# Shaping a nanobody against a MarR-type protein

The starting design is a nanobody whose three binding loops, the CDRs, rest against helices and neighbouring strands of an HTH MarR-type domain-containing protein from Schleiferiaceae. All structures and binding effects described here are computed predictions, not measurements.

Target sequence: MKIDPNQPMAVYFAYLTKQYIGAVSKKLKHLEIDRYYYTLLTIHDHQPEITQQQLADKLQTDKVTTFRVVDHFCKVGYVRREVNPEDRRSMYLYLTPKGMKVIPEIKKAYMALNNICFEGIDESEREIFYKVLSKMIENIEKEPKVSIKINYKQEKTRKKLDYAK

Starting nanobody: QVKLQQSGGGLVQPGGSLRLSCAASESIPNILMWGWYRQAPGNQRELVATITMYDVINYADSVKGRFTISRDNAKNTVYLQMNNLEPGDTAVYYCNLFFVDDDDEYEAYWGQGTQVTVSS

Predicted starting complex, target first:
């Protein structure tokens, strides 16, 4: 991929993200959670309590997709839901012992891939990269935005439900 | 508003069986999960069983092997088959329905409650 400073920089972020997720997914395929390794880390990092709602908000993904991903984590035994019957938004998410055991493996895979990304880039350049990235994040967070949600919903299923009304 | 109508409770002897039903008054788009909860006097409401739209099922340890949750999408209905009932199963049972509303927010509807009493 050729860098063109006149193209939207989002093109390069999207390309890197796709390659990064593809590489880590190949290494972690045995965990059977598809590409959603960061979602599992997010649950871990926000212990002791994170709700289904808070997870969707932190990941900026739609509620149905977030629920589906967590439901799969429950099916493979990494996560447990605890529903508060007196508060409809208090569906708490916890890692099971099995889920806790895979966290270090996921983190190790990410760190190894980070090191691969920085091959041929010395420590001073790496420090500058993170400093620039941090400033860019600060700048873009100040811009007025509409809510953008990454849509992983199955459109056929959604349309079928809408017509069933 | 959608209403959840419960039925099937009652009085039963230990070792007996009951089947609870919970039906939504209309079709709801984006249903994610059905659940059964129970509350005995003086206690907090506790989870009994859940079933998601992806057929992931969870049971409280106290009911595993005795209770079975199931759903019938065509009837917008969830069921709880309760076998080998014990006095400790005596409670008001509530169903709920967890979904995503028109504003893309997680929401829930709750049934009115059904008394189950297990006594000799």
């Amino acid at each position: 991929m050729k860098i063109d400073p006149n193209q939207p920089m989002a093109v390069y972020f999207a390309y890197l993200t796709k390659q990064y997720i593809g590489a880590v997914s190949k290494k972690l395929k045995h965990l059977e959670i598809d590409r959603y390794y960061y979602t599992l880390l997010t649950i871990h990092d926000h212990q002791p309590e994170i709700t289904q709602q808070q997870l969707a908000d932190k990941l900026q993904t739609d509620k149905v997709t977030t629920f589906r991903v967590v439901d799969h984590f429950c099916k493979v035994g990494y996560v447990r839901r605890e529903v508060n019957p007196e508060d409809r938004r208090s569906m708490y998410l916890y890692l099971t012992p099995k889920g806790m055991k895979v966290i270090p493996e996921i983190k190790k895979a990410y760190m190894a891939l980070n090191n691969i990304c920085f091959e041929g880039i010395d420590e001073s350049e790496r420090e500058i990269f993170y400093k620039v990235l941090s400033k860019m994040i600060e700048n873009i967070e100040k811009e007025p935005k509409v809510s953008i949600k990454i849509n992983y919903k199955q459109e056929k299923t959604r349309k079928k439900l809408d017509y069933a009304k | 508003q959608v209403k959840l109508q419960q039925s099937g409770g009652g009085l039963v002897q230990p070792g007996g069986s009951l089947r609870l039903s919970c039906a939504a008054s209309e079709s709801i788009p984006n249903i994610l999960m059905w659940g059964w909860y129970r509350q005995a006097p003086g206690n907090q409401r506790e989870l009994v069983a859940t079933i998601t739209m992806y057929d992931v099922i969870n049971y409280a340890d106290s009911v595993k092997g005795r209770f079975t949750i199931s759903r019938d999408n065509a009837k917008n209905t969830v069921y709880l088959q309760m076998n080998n009932l014990e006095p400790g199963d005596t409670a008001v049972y509530y169903c709920n329905l967890f979904f995503v509303d028109d504003d893309d927010e997680y929401e829930a509807y709750w049934g009115q409650g059904t008394q189950v009493t297990v006594s000799s």

Numbering is sequential along each chain and follows no antibody scheme. The binder's L32, M33, T52 and F98 surround target F67, with M33 and F98 also reaching target M91. In CDR2, T52 hydrogen-bonds to target D71, while Y54 and V56 together cover target R68, D71 and K75. In CDR3, V100, D104 and Y106 gather around target K63, and Y106 hydrogen-bonds to target Q52. Framework residue Y37 touches target V83.

Each design changes the best binder so far, the incumbent, and is compared with it.

## 1. What do L32Y and F98I do?

The design ranks far worse. Both original side chains lie against target F67, and the altered binder cannot be placed reliably. Enlarging one while shrinking the other may spoil the fit around that ring.

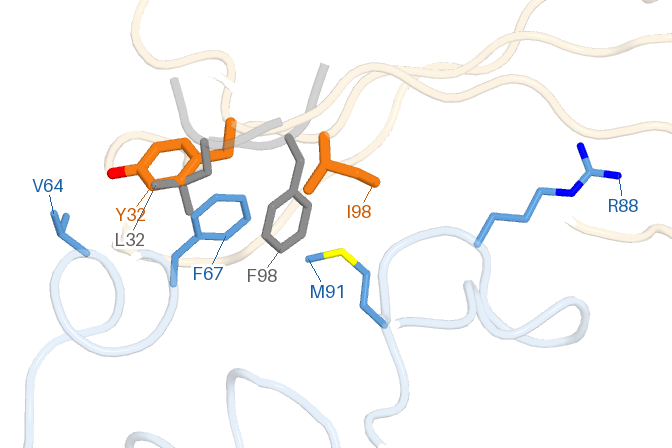
L32Y and F98I near target F67 and M91, with old side chains gray, new ones orange and target residues blue. Dashes in these pictures mark polar contacts in a single prediction; the text goes by what most predictions agree on, which may be fewer bonds.

## 2. How do L32S and V100E fare?

They are expected to hurt greatly. L32 covers target F67, and V100 lies against target K63 and V64. No dependable pose emerges, perhaps because polar groups replace two hydrophobic contacts.

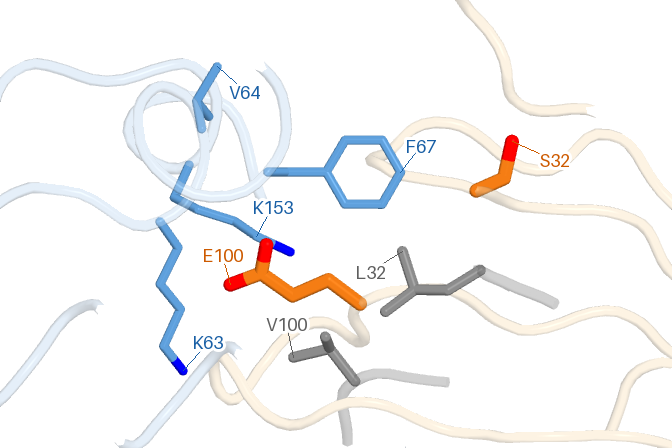
L32S and V100E beside target K63, V64 and F67.

## 3. What follows from D104Y and Y106L?

This pair ranks far worse, leaving the binder's position uncertain. Both original residues contact target K63. Leucine cannot make tyrosine's side-chain hydrogen bonds, which may contribute, although either change could be responsible.

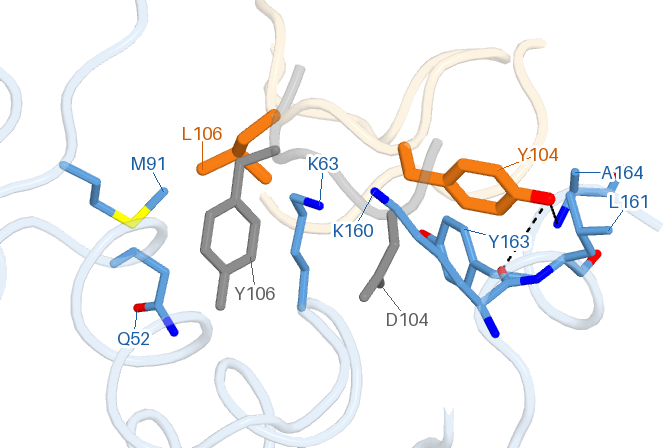
D104Y and Y106L with target Q52, K63 and M91.

## 4. How do L32G and D104E compare?

They rank worse, with no trustworthy pose. Glycine removes the side chain that meets target F67, while glutamate lengthens the acid beside target K63. Lost packing is a plausible but unproven cause.

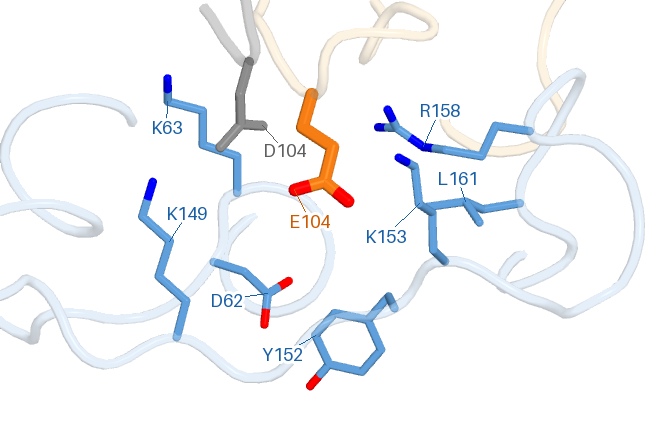
D104E near target D62 and K63.

## 5. What happens with T52K and F98M?

The changes are expected to hurt. K52 forms a salt bridge with target D71 in place of threonine's hydrogen bond, but neither new residue touches target F67. The binder shifts, and M98 lies on target V83 and M91. The gains, including a salt bridge from E105 to target R89, apparently fail to repay the lost packing.

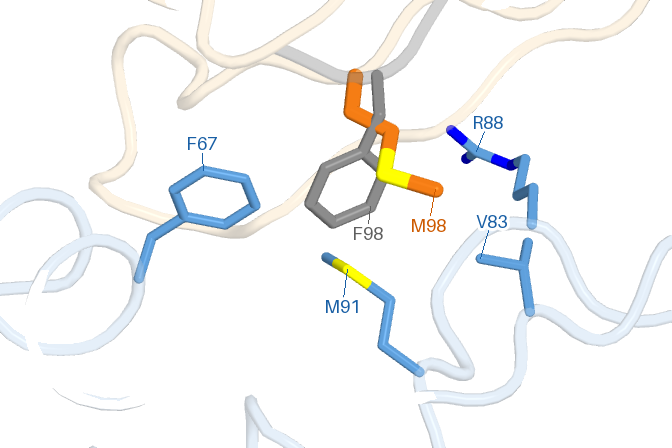
F98M among target F67, V83 and M91.

## 6. Where do M53L and Y54S lead?

The design ranks better and becomes the incumbent. M53 has no lasting contact, whereas L53, in a shifted pose, rests on target F67 and R68. S54 gives up tyrosine's packing but hydrogen-bonds to target D71, and its backbone bonds to target D71 and K75. A smaller residue may let the loop settle against the helix as leucine adds hydrophobic cover, though neither change is tested alone.

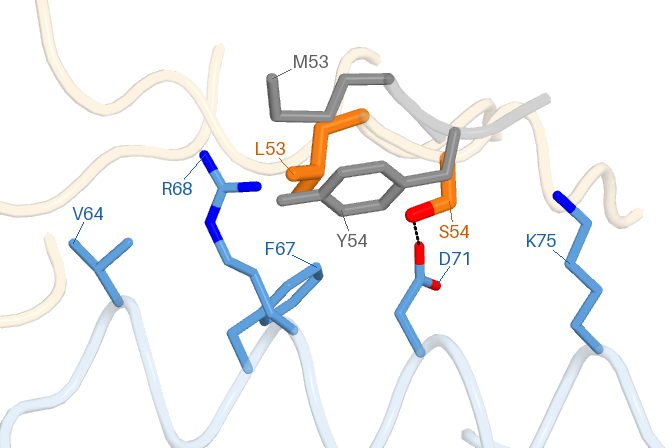
M53L and Y54S against target F67, R68, D71 and K75.

## 7. What comes of V56D and Y106W?

The result ranks far worse. Where valine lies against target D71 and K75, D56 brings a negative charge close to target D71, probably causing repulsion. W106 reaches target F67 and R89 but loses tyrosine's hydrogen bonds to target Q52 and K63.

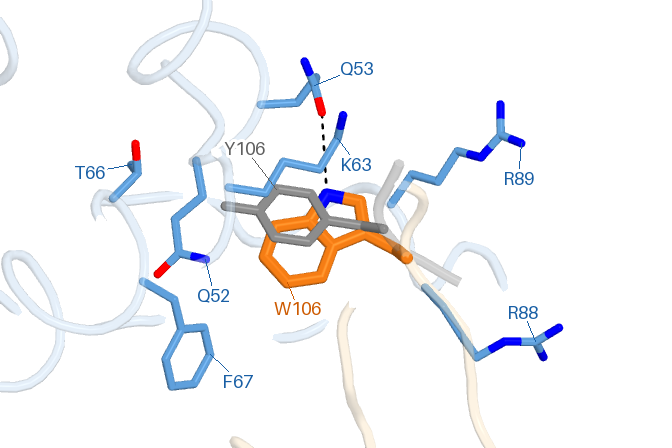
Y106W near target Q52, K63, F67 and R89.

## 8. What about L32Y with Y106L?

Together they are expected to hurt badly, and no reliable complex is predicted. In the incumbent, L32 touches target V64 and F67, while Y106 hydrogen-bonds to target Q52 and K63. Crowding at the first site and lost bonds at the second are possible causes.

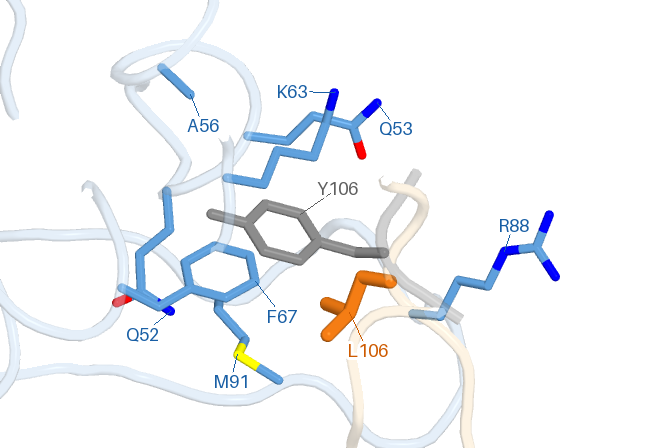
Y106L beside target Q52, Q53 and K63.

## 9. What effect do M33I and V100W have?

The design ranks far worse and has no well-defined placement. M33 normally meets target M91, and V100 meets target K63 and V64. Branched isoleucine or bulky tryptophan may fit those spaces poorly.

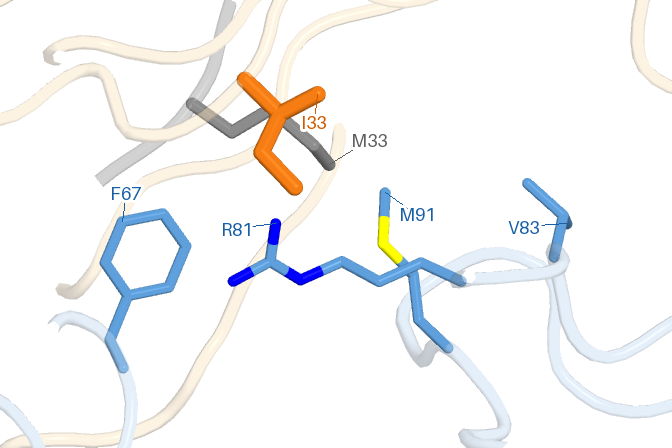
M33I with target F67, V83 and M91.

## 10. How do F98L and A108W fare?

They are expected to help, and both join the incumbent. L98 keeps phenylalanine's contacts with target F67 and M91. W108 reaches target V83 and M91, where alanine makes no steady contact, so broader hydrophobic cover may explain the pair's gain. Elsewhere, E105 gains a salt bridge to target K63, and Y106 loses its bond to target Q52.

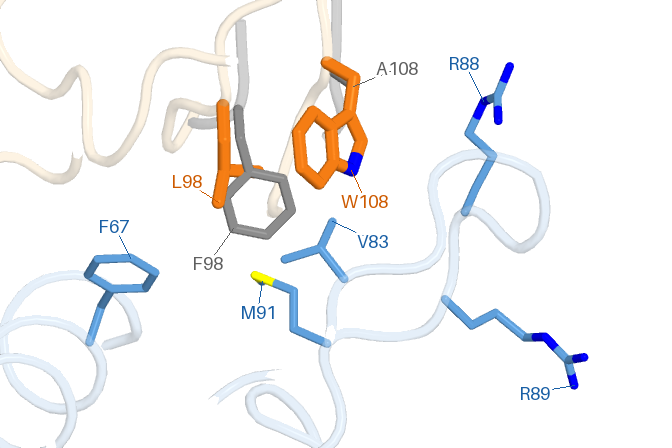
F98L and A108W against target F67, V83 and M91.

## 11. What do T52N and V56I do?

They rank far worse. N52 still hydrogen-bonds to target D71 but leaves target F67, and I56 lacks valine's contact with target C74. S54 also loses its backbone bonds to target D71 and K75, suggesting that even conservative changes can unseat this loop.

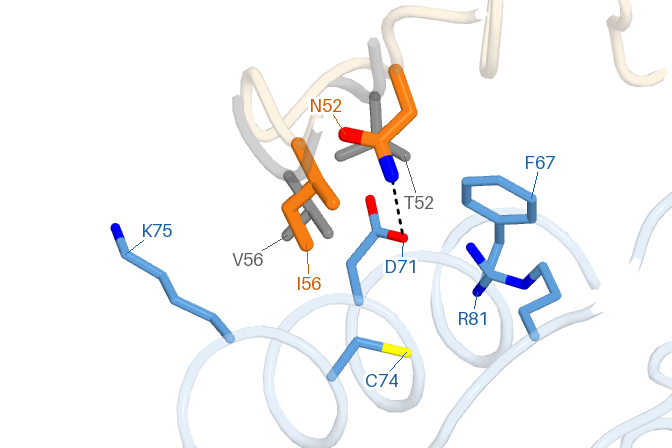
T52N and V56I near target F67, D71, C74 and K75.

## 12. How do N30V and E105D compare?

The ranking is about the same, so the incumbent stays. V30 only grazes target V64, where asparagine packs, and the shorter D105 loses the salt bridge to target K63. Y106 may compensate by regaining its bond to target Q52 and touching target F67.

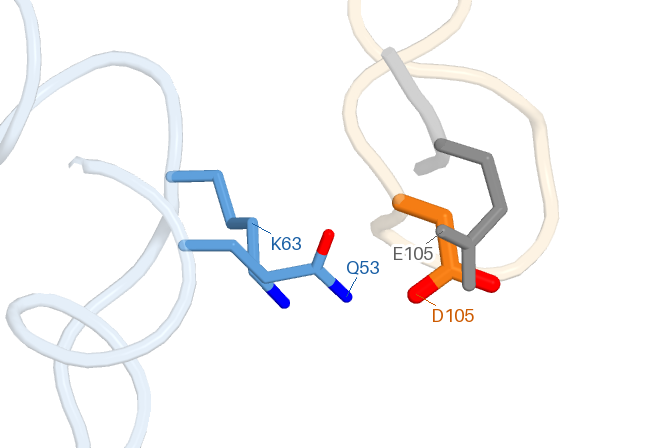
E105D beside target Q53 and K63.

## 13. What follows from L98Y and Y106D?

Little difference is expected, and neither change is kept. Like leucine, Y98 touches target F67 and M91. D106 trades tyrosine's broad packing and hydrogen bond for a salt bridge to target K63. The binder shifts, bringing its framework against target E86 and R88, and gains and losses seem to balance.

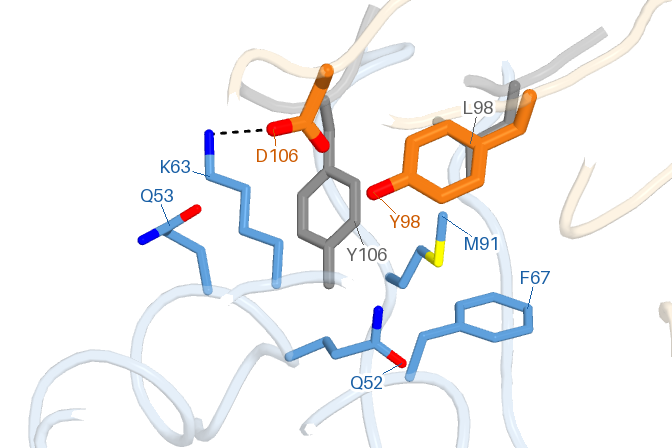
L98Y and Y106D with target K63, F67 and M91.

## 14. What happens with P29I and Y106L?

This design ranks worse. Binder position 29 makes no lasting contact before or after. L106 still touches target Q53 and K63, but loses target Q52 and M91 and the hydrogen bond to the target's K63 backbone. That may explain the decline, although removing proline could also loosen CDR1.

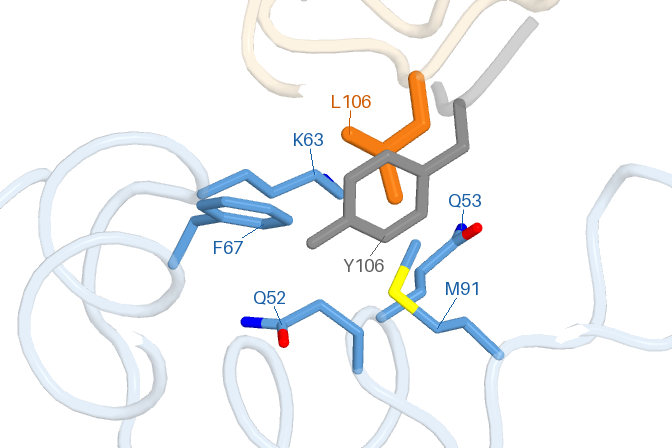
Y106L among target Q52, Q53, K63 and M91.

## 15. Where do L32I and D104L lead?

They are expected to hurt substantially. I32 still meets target F67. L104 removes a negative charge near target D62, but of aspartate's contacts it keeps only the bond from its own backbone to target K63. The binder moves, taking L53 and L98 off target F67, which may outweigh any relief from repulsion.

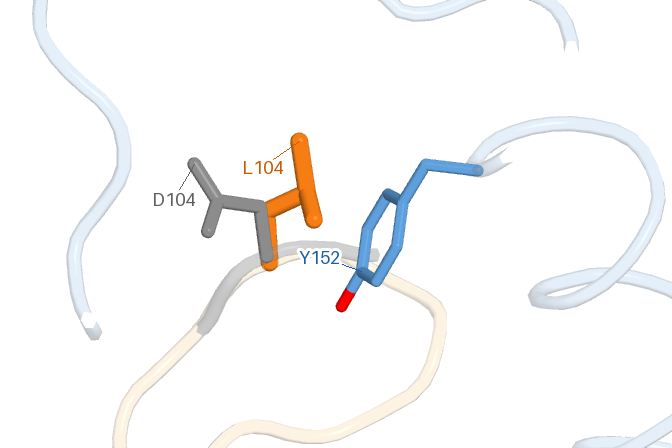
D104L and target Y152, with the old binder laid onto the new pose.

## 16. What comes of N30S and E105L?

The pair ranks worse. S30 loses asparagine's contact with target V64, and L105 cannot keep the salt bridge to target K63, though D104 forms one instead. Design 12 tolerates similar losses, so the contacts do not fully explain this result.

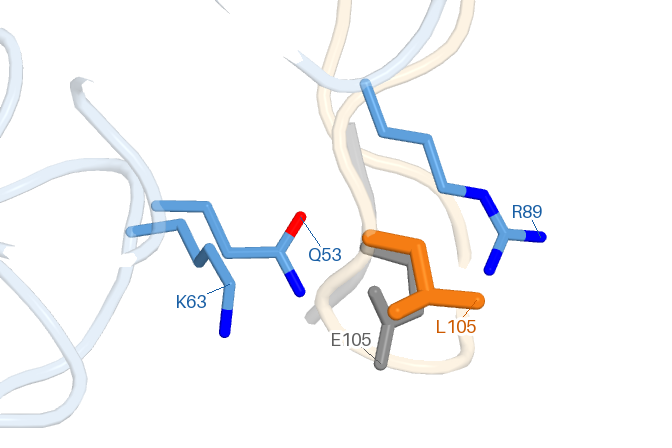
E105L near target Q53, K63 and R89.

## 17. What about M33W with V56K?

The combination ranks far worse. W33 adds target F67 and M91 to methionine's contact with target V83, while K56 loses valine's contact with target D71. As the pose shifts, L53 leaves target F67 and S54 loses its bond to target K75. The larger residues may displace CDR2.

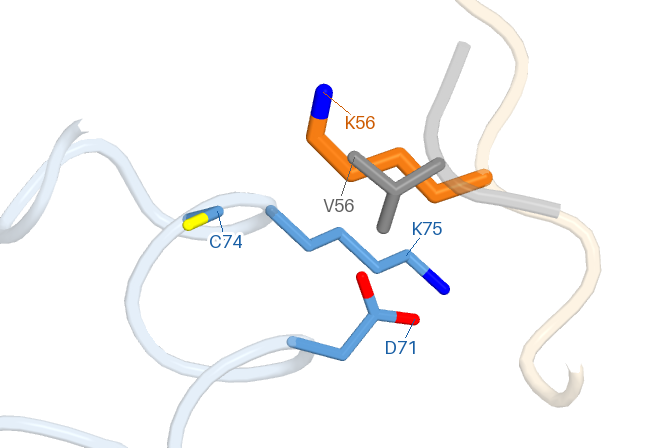
V56K beside target D71, C74 and K75.

## 18. What effect do T52N and Y106W have?

They are expected to hurt severely, and the binder's placement is unresolved. T52 normally joins target F67 and D71, while Y106 spans target Q52, Q53, K63 and M91. The contact losses seen with these changes in designs 7 and 11 may recur.

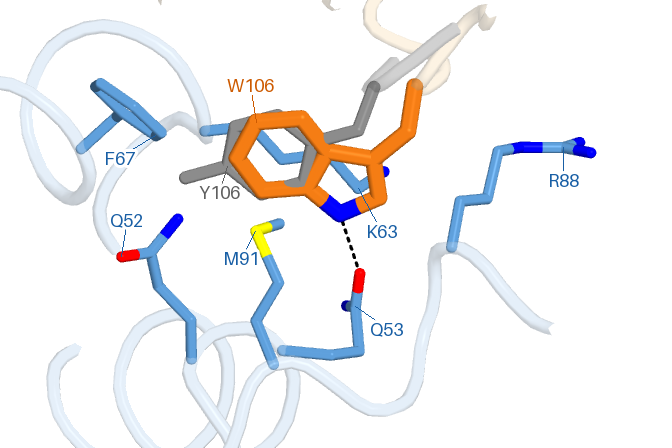
Y106W with target Q52, Q53, K63 and M91.

## What the predictions favor

Design 10 is the best overall, carrying M53L, Y54S, F98L and A108W. It ranks far better than the start, and its interface is predicted with moderate confidence.

Final nanobody: QVKLQQSGGGLVQPGGSLRLSCAASESIPNILMWGWYRQAPGNQRELVATITLSDVINYADSVKGRFTISRDNAKNTVYLQMNNLEPGDTAVYYCNLLFVDDDDEYEWYWGQGTQVTVSS

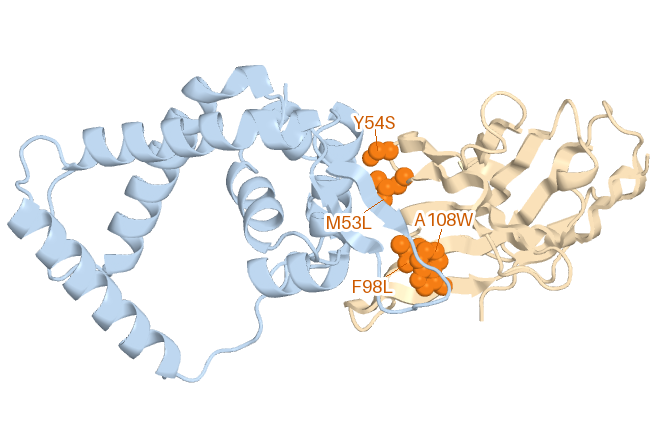
The final complex, with the target pale blue, the binder pale orange and side chains that differ from the start as orange spheres.

Because all changes come in pairs, preferences at single positions are inferences. The predictions favor hydrophobic cover over target F67, V83 and M91, supplied by the binder's L32, M33, L53, L98 and W108. Binder position 98 appears to accept leucine or an aromatic ring, and 108 has room for a large side chain.

Along the target's helix at D71 to K75, they favor compact binder residues: threonine at 52 and serine at 54 for hydrogen bonds, and valine at 56 for packing. Around target K63, they favor a small hydrophobic residue at binder position 100, acids at 104 and 105, and a polar partner at 106. Tyrosine fills that role, and aspartate ranks similarly when paired with L98Y.

The predictions disfavor charge at binder position 56, tryptophan at 33 or 100, and leucine or tryptophan at 106. Every design that replaces the binder's L32, T52, V56 or D104 ranks worse, even when the substitute is similar. The favored pattern adds hydrophobic contacts from unused positions while keeping target F67 covered and the CDR2 hydrogen bonds intact.